Antibody edits at the surface of a DUF2218 protein

The target is a DUF2218 domain-containing protein from Actinomycetes. The site is a mostly helical surface, rich in charged side chains, with contributions from nearby strands and loops. The binder is an antibody Fv. All structures and outcomes here come from computation, not from measurement.

Target sequence: MATDRPERYAKQLVSHWSKRGEAVEEDGALVQRWATGQVIVLRSVDDALEIEISVAEGDDAARFAQVVKEHLERFGQRDELDVVWHV

Starting design: VH: EVQLVESGGVLVKPGGSLKLSCAASGFTFSDYWMSWVRQTPEKRLEWVATIRTKSGKTYYTDDVKGRFTVSRDNARNNLFLQMSHLRSEDTGIYYCSRNTEGKLFAFWGRGTTLTVSS VL: DIQMTQSPTSLSVSVGETVTITCRISENVFGELAWYQQKEGKSPQLLVYAADNLADGVPSRFSGSGSGTQYSLKINSLQSEDFGNYYCQHQSISSSTFGGGTKVEIK

Folding the sequences together gives this model.
Amino acid sequence: MATDRPERYAKQLVSHWSKRGEAVEEDGALVQRWATGQVIVLRSVDDALEIEISVAEGDDAARFAQVVKEHLERFGQRDELDVVWHV
Amino acid sequence: EVQLVESGGVLVKPGGSLKLSCAASGFTFSDYWMSWVRQTPEKRLEWVATIRTKSGKTYYTDDVKGRFTVSRDNARNNLFLQMSHLRSEDTGIYYCSRNTEGKLFAFWGRGTTLTVSS
Amino acid sequence: DIQMTQSPTSLSVSVGETVTITCRISENVFGELAWYQQKEGKSPQLLVYAADNLADGVPSRFSGSGSGTQYSLKINSLQSEDFGNYYCQHQSISSSTFGGGTKVEIK
């Protein structure tokens, strides 16, 4: 996700889901592990937020990716943000 | 206070066209994505369309793709739904709604009624 | 496509009773479920978002719960103003789907 504010959106996302799990810094990334087995890894880089996700066995990873995309894009409604997933 | 007032709903014959309007006040309209949601005579709720803040990306439910166009005028705080090739299944109350983070349809207008009947 | 089954379809209850409405979903929606109330002749109003968060101004007798494929709305000590229709919704910009509704009426 291209942005000049990657740290802001990362913090906003993990705060929004704070009931789902604690966010911790690991190896230069902000990592949130949900009690239900989802994992979100948020890495702030120059002019972008890099996002990795995983889900519990049997869950639809593409659906969870869409959930994450929609939240980030709505957080920055003014900025016309676009999350692009790579396989 | 957020206010959303829909208008333009009337009786239309099948195959007809109509443009609905939504007048917005009480917030910075250009900062928010806007949606149309309809309610059928059977009381079912159906999302119709969403438009982003800068006349960019639009989203439509499959049933209305190619027939409906959502648009906005940020200078006049108006949301529009241009409808064509109307069917009896399009009959219902049409609401506009302001999208917010986490609360997709937290604010609803009062609705405008469209009837598509022979 | 996501299929949503809301139950019961209708309830007949007295003031002061506790009501539970259930929404079952064909796939895991990761807690992206909302509840709405619609009173006769009025627009829908948001009660609960993201499964278990009360919307602003909603009385504390309302609560949402659930995860994965099953979610519930609970009304403790139902009041006369709580009669109406209730809808669950999968919260999505691109594929939003509503449940069929539950009519809650006076016994």
């Amino acid at each position: 996700m291209a942005t000049d504010r990657p740290e802001r959106y990362a913090k906003q996302l993990v705060s929004h889901w704070s009931k789902r799990g604690e966010a911790v810094e690991e190896d230069g990334a902000l990592v949130q592990r949900w009690a239900t087995g989802q994992v979100i890894v948020l890495r702030s880089v120059d002019d972008a937020l890099e996002i990795e996700i995983s889900v519990a066995e049997g869950d639809d990873a593409a659906r969870f990716a869409q959930v994450v995309k929609e939240h980030l894009e709505r957080f920055g409604q003014r900025d016309e943000l676009d999350v692009v997933w790579h396989v | 206070e957020v206010q959303l007032v829909e208008s333009g709903g009337v009786l239309v014959k099948p195959g007809g066209s109509l443009k609905l309007s939504c007048a917005a006040s009480g917030f910075t309209f250009s900062d928010y994505w806007m949606s149309w949601v309809r309610q059928t005579p059977e009381k079912r709720l159906e999302w119709v369309a969403t438009i982003r803040t800068k006349s960019g990306k639009t989203y439509y439910t499959d049933d209305v793709k190619g027939r409906f166009t959502v648009s906005r005028d940020n200078a006049r705080n108006n949301l529009f739904l241009q409808m064509s090739h109307l069917r009896s299944e399009d009959t219902g109350i049409y609401y506009c709604s302001r999208n917010t983070e986490g609360k997709l349809f937290a604010f609803w207008g009062r609705g405008t009624t469209l009837t598509v009947s022979s | 496509d996501i299929q949503m089954t809301q139950s019961p379809t209708s309830l007949s209850v007295s003031v002061g009773e506790t009501v539970t409405i259930t929404c079952r979903i064909s796939e895991n929606v990761f807690g992206e479920l909302a509840w709405y109330q619609q009173k006769e002749g009025k627009s829908p109003q948001l009660l609960v978002y993201a499964a278990d968060n009360l919307a602003d101004g909603v009385p504390s007798r309302f609560s949402g719960s659930g995860s994965g494929t099953q979610y519930s709305l609970k009304i403790n000590s139902l009041q006369s103003e709580d009669f109406g229709n209730y809808y669950c919704q999968h919260q999505s910009i691109s594929s939003s789907t509503f449940g069929g509704g539950t009519k809650v009426e006076i016994k």

Binder residues carry H: for the heavy chain or L: for the light chain, and target residues have no prefix. Numbering runs sequentially along each chain.

Problem: How does H:R52K+L:G31F, in CDR-H2 and CDR-L1, compare with the starting design?

Solution: It is predicted to be beneficial. H:R52 forms a salt bridge with E73, rests against E80 and hydrogen-bonds to the L81 backbone, whereas the lysine only grazes E73 and E80. L:G31 hardly reaches R20, but phenylalanine lies against R20, W34 and T36. This added packing may outweigh the lost polar contacts, though neither edit is tested alone. Both carry forward in the best design so far.

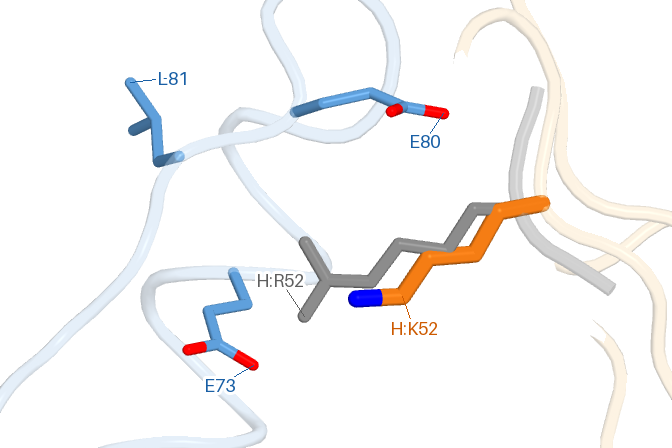
H:R52K near E73, E80 and L81, with the old side chain gray, the new one orange and target residues blue. Each close-up shows one of several predicted models, with close polar atoms joined by dashes; a bond that most other predictions lack is treated as absent in the text.

Problem: What follows from H:Y32R+L:E32L, in CDR-H1 and CDR-L1?

Solution: The pair is predicted to be neutral and is not kept. Either residue at H:32 only brushes Q77. Leucine at L:32 preserves the glutamate's packing against V67 and H71 but loses its hydrogen bond to H71 and salt bridge with R74, suggesting that these polar contacts are dispensable.

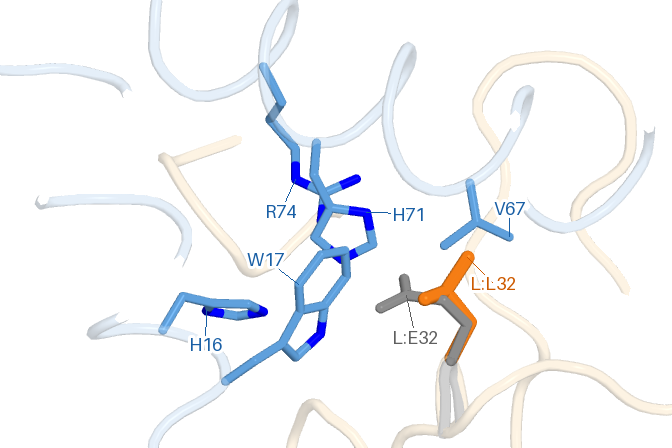
L:E32L with V67, H71 and R74.

Problem: How does H:W33T+L:V29Q, in the same loops, fare?

Solution: It is predicted to be strongly deleterious and is dropped. H:W33 lies across E73, R74 and Q77. Threonine hydrogen-bonds to Q77 but gives up that packing, and bonds from H:T53 and H:S55 to E80 also disappear. Since L:29 makes little contact before or after, losing the ring is the likelier cause, although glutamine could disturb its own loop.

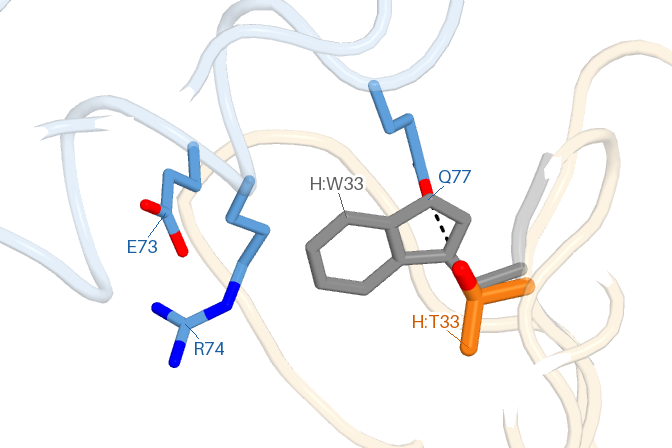
H:W33T with E73, R74 and Q77.

Problem: What does H:N99T do in CDR-H3?

Solution: This edit is predicted to be neutral. Threonine retains the backbone hydrogen bond to Q77, which needs no particular side chain, and adds packing against R74 without evident gain. H:N99 stays.

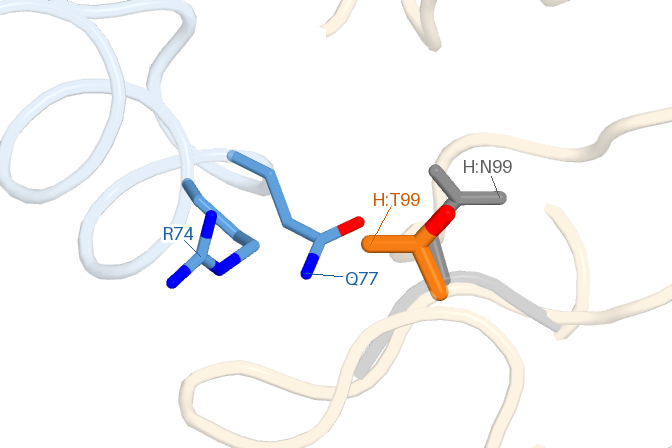
H:N99T beside R74 and Q77.

Problem: What is the effect of L:D52Y+L:I93R, in CDR-L2 and CDR-L3?

Solution: The variant is predicted to be deleterious and is set aside. L:D52 has a backbone hydrogen bond to K19 and a salt bridge with R20, while tyrosine merely leans against R20. At L:93, arginine keeps isoleucine's backbone bond and packing with E70. The contacts point toward the lost aspartate, but this variant cannot separate the edits.

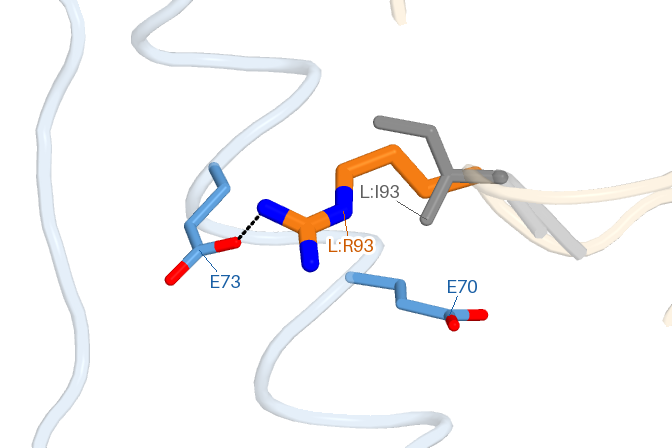
L:I93R with E70 and E73.

Problem: How does the design respond to H:S55R in CDR-H2?

Solution: The change is predicted to be neutral, so serine remains. Arginine keeps the backbone bond to E80 and replaces serine's side-chain hydrogen bond with packing and a salt bridge. The cost of ordering a long, flexible side chain may offset the charge pairing.

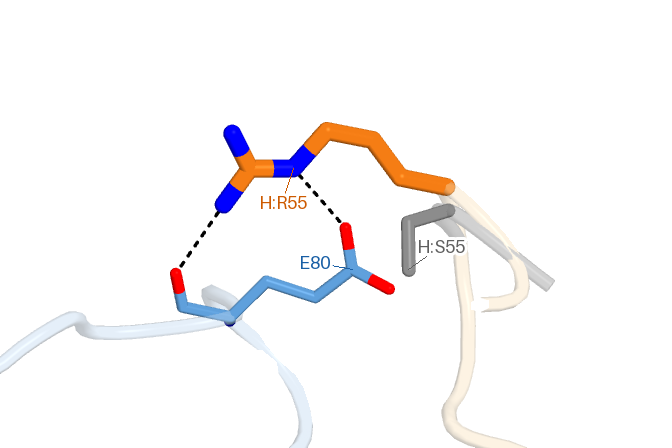
H:S55R beside E80.

Problem: What happens with H:Y32F in CDR-H1?

Solution: Removing the hydroxyl is predicted to be neutral. Both rings only skim Q77, so the hydroxyl appears to contribute little. The best design so far is unchanged.

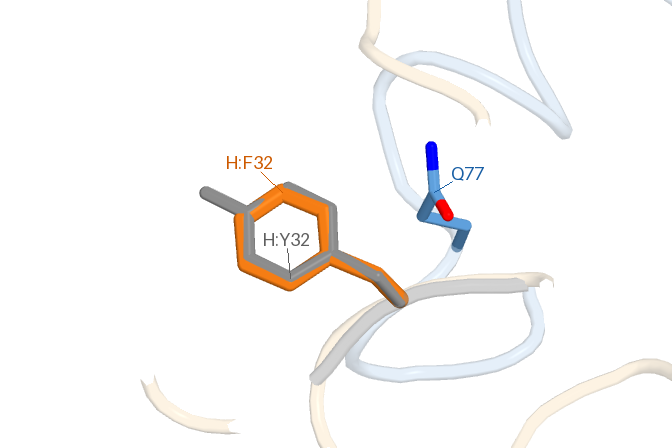
H:Y32F near Q77.

Problem: What does L:D52Y do by itself?

Solution: Alone, it is predicted to be deleterious and is discarded. Contact between the ring and R20 again replaces the salt bridge with R20 and the backbone bond to K19. Gains elsewhere, including a hydrogen bond from H:E101 to Q12, do not compensate. A small acidic residue seems to suit this basic patch better than a bulky, uncharged ring.

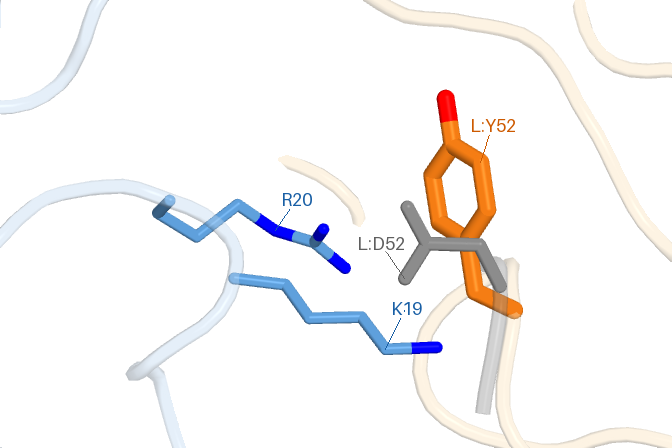
L:D52Y with K19 and R20.

Problem: How does H:D31R+H:S55G, in CDR-H1 and CDR-H2, compare with the best design so far?

Solution: It is predicted to be neutral and is not adopted. Like aspartate, arginine at H:31 rests against R78, though it brings like charges together. Glycine at H:55 gives up serine's hydrogen bonds to E80. Both changes look unfavorable, so the contacts do not explain the tolerance.

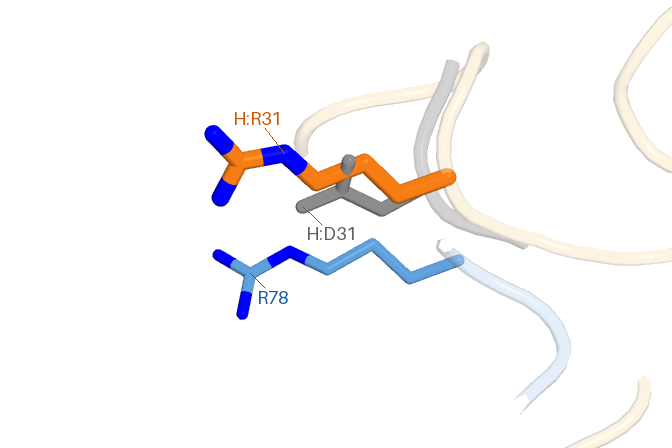
H:D31R beside R78.

Problem: What comes of H:D31E+H:W33T, both in CDR-H1?

Solution: Together they are predicted to be deleterious, and neither is kept. Glutamate meets R78 much as aspartate does. Threonine holds the backbone bond to Q77 but loses tryptophan's packing against E73, R74 and Q77, and CDR-H2 again loses hydrogen bonds to E80. Both variants containing H:W33T suffer, strengthening the inference that a ring matters here.

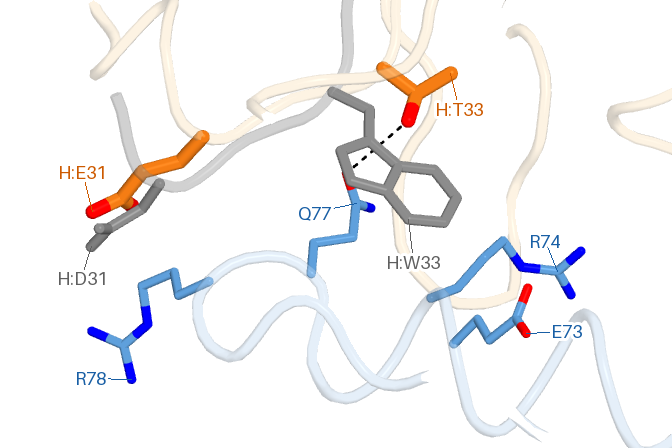
H:D31E+H:W33T with E73, R74, Q77 and R78.

Problem: What results from L:N28E+L:F30W in CDR-L1?

Solution: This pair is predicted to be deleterious and is left out. Glutamate loses the hydrogen bond from L:N28 to D59 and puts negative charge near that acidic residue. Tryptophan keeps phenylalanine's contacts with Q38, R63 and F64 but trades D59 for W34, while neighboring L:F31 loses T36. Repulsion, crowding or both could be responsible.

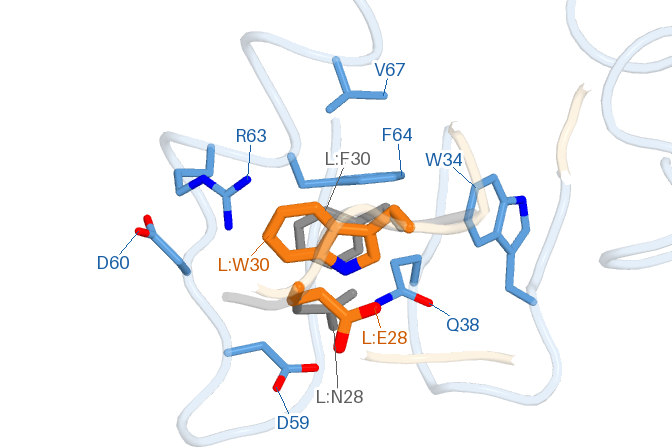
L:N28E+L:F30W with W34, Q38, D59, R63 and F64.

Problem: How does H:W33F+H:S55R, in CDR-H1 and CDR-H2, fare?

Solution: The combination is predicted to be beneficial and becomes the best design so far. Phenylalanine loses contact with R74 but still covers E73 and Q77 and keeps the backbone bond to Q77. H:R55 adds packing and a salt bridge with E80, while H:K52 settles against E80 and H:K54 pairs with D79. Because H:S55R alone is predicted to be neutral, the gain probably needs the smaller ring, either by itself or together with the arginine.

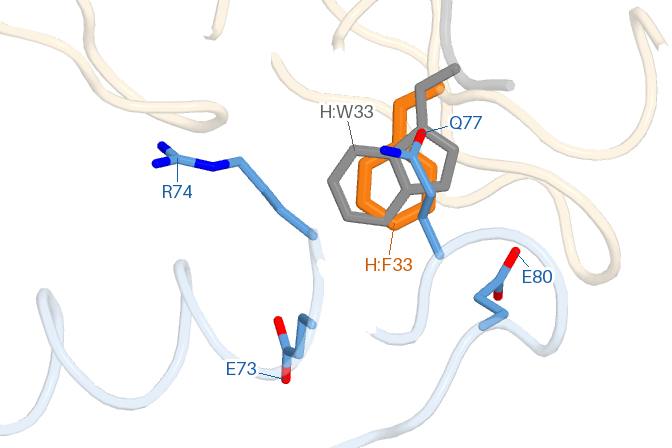
H:W33F with E73, R74, Q77 and E80.

Problem: What is the effect of L:I93S in CDR-L3?

Solution: It is predicted to be beneficial and carries forward. Serine gives up isoleucine's packing against E70 and R74, keeps the backbone bond to E70 and gains a hydrogen bond to R74. That arginine now contacts H:F33 and loses its salt bridge with L:E32. A small polar side chain plausibly suits these charged surroundings better than a hydrophobic one.

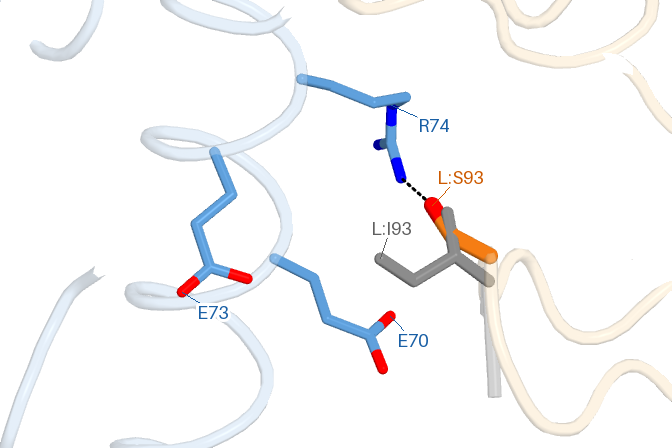
L:I93S with E70, E73 and R74.

Problem: What does H:L104Y do in CDR-H3?

Solution: The edit is predicted to be deleterious, so leucine stays. Both side chains lie against R74, but light-chain contacts shift: L:E32 regains its salt bridge with R74 while leaving V67, and L:S92 loses its hydrogen bond to E70. The bulkier tyrosine may disturb how the light chain sits.

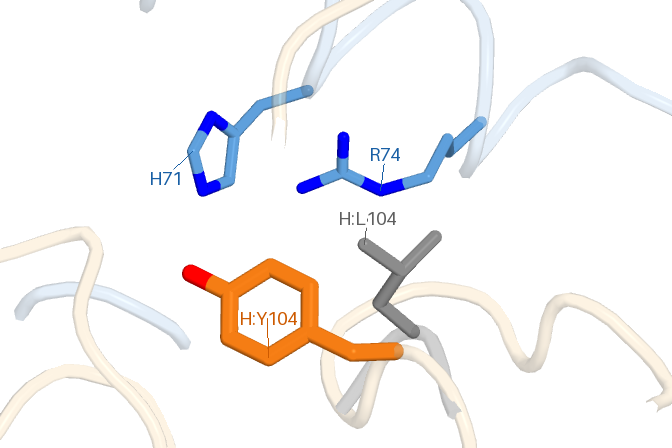
H:L104Y near H71 and R74.

Problem: What happens with H:G56Y in CDR-H2?

Solution: It is predicted to be neutral and is not retained. Glycine and tyrosine alike scarcely reach E80, so the ring apparently finds nothing to engage.

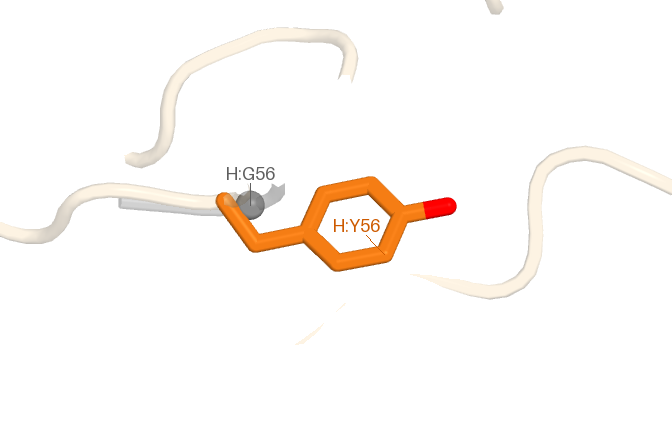
H:G56Y, with no target residue close enough to be drawn.

The best design overall carries H:W33F+H:R52K+H:S55R+L:G31F+L:I93S, a set predicted to be strongly beneficial relative to the start. Its interface is modelled with confidence.

Final design: VH: EVQLVESGGVLVKPGGSLKLSCAASGFTFSDYFMSWVRQTPEKRLEWVATIKTKRGKTYYTDDVKGRFTVSRDNARNNLFLQMSHLRSEDTGIYYCSRNTEGKLFAFWGRGTTLTVSS VL: DIQMTQSPTSLSVSVGETVTITCRISENVFFELAWYQQKEGKSPQLLVYAADNLADGVPSRFSGSGSGTQYSLKINSLQSEDFGNYYCQHQSSSSSTFGGGTKVEIK

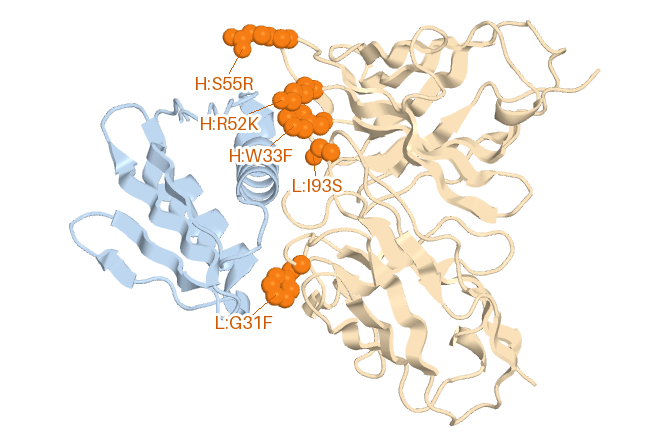
The final complex, with the target pale blue, the binder pale orange and side chains that differ from the start as orange spheres.

On the heavy chain, the predictions favor an aromatic ring at H:33 against E73, R74 and Q77, with phenylalanine in the best design. They also favor a basic CDR-H2 facing the acidic target residues: H:K52 pairs with E73, H:K54 pairs with D79 and H:R55 lies against E80, although none is shown to help by itself.

On the light chain, the favored design places phenylalanines at L:30, against Q38, R63 and F64, and at L:31, against R20, W34 and T36. It keeps aspartate at L:52 beside K19 and R20, and uses a small hydrogen-bonding serine at L:93 next to E70 and R74.

The predictions argue against tyrosine at L:52 or H:104, against L:N28E+L:F30W and, on the evidence of paired edits, against threonine at H:33. They offer little reason to edit H:32 or H:56, where the side chains tried hardly reach the target.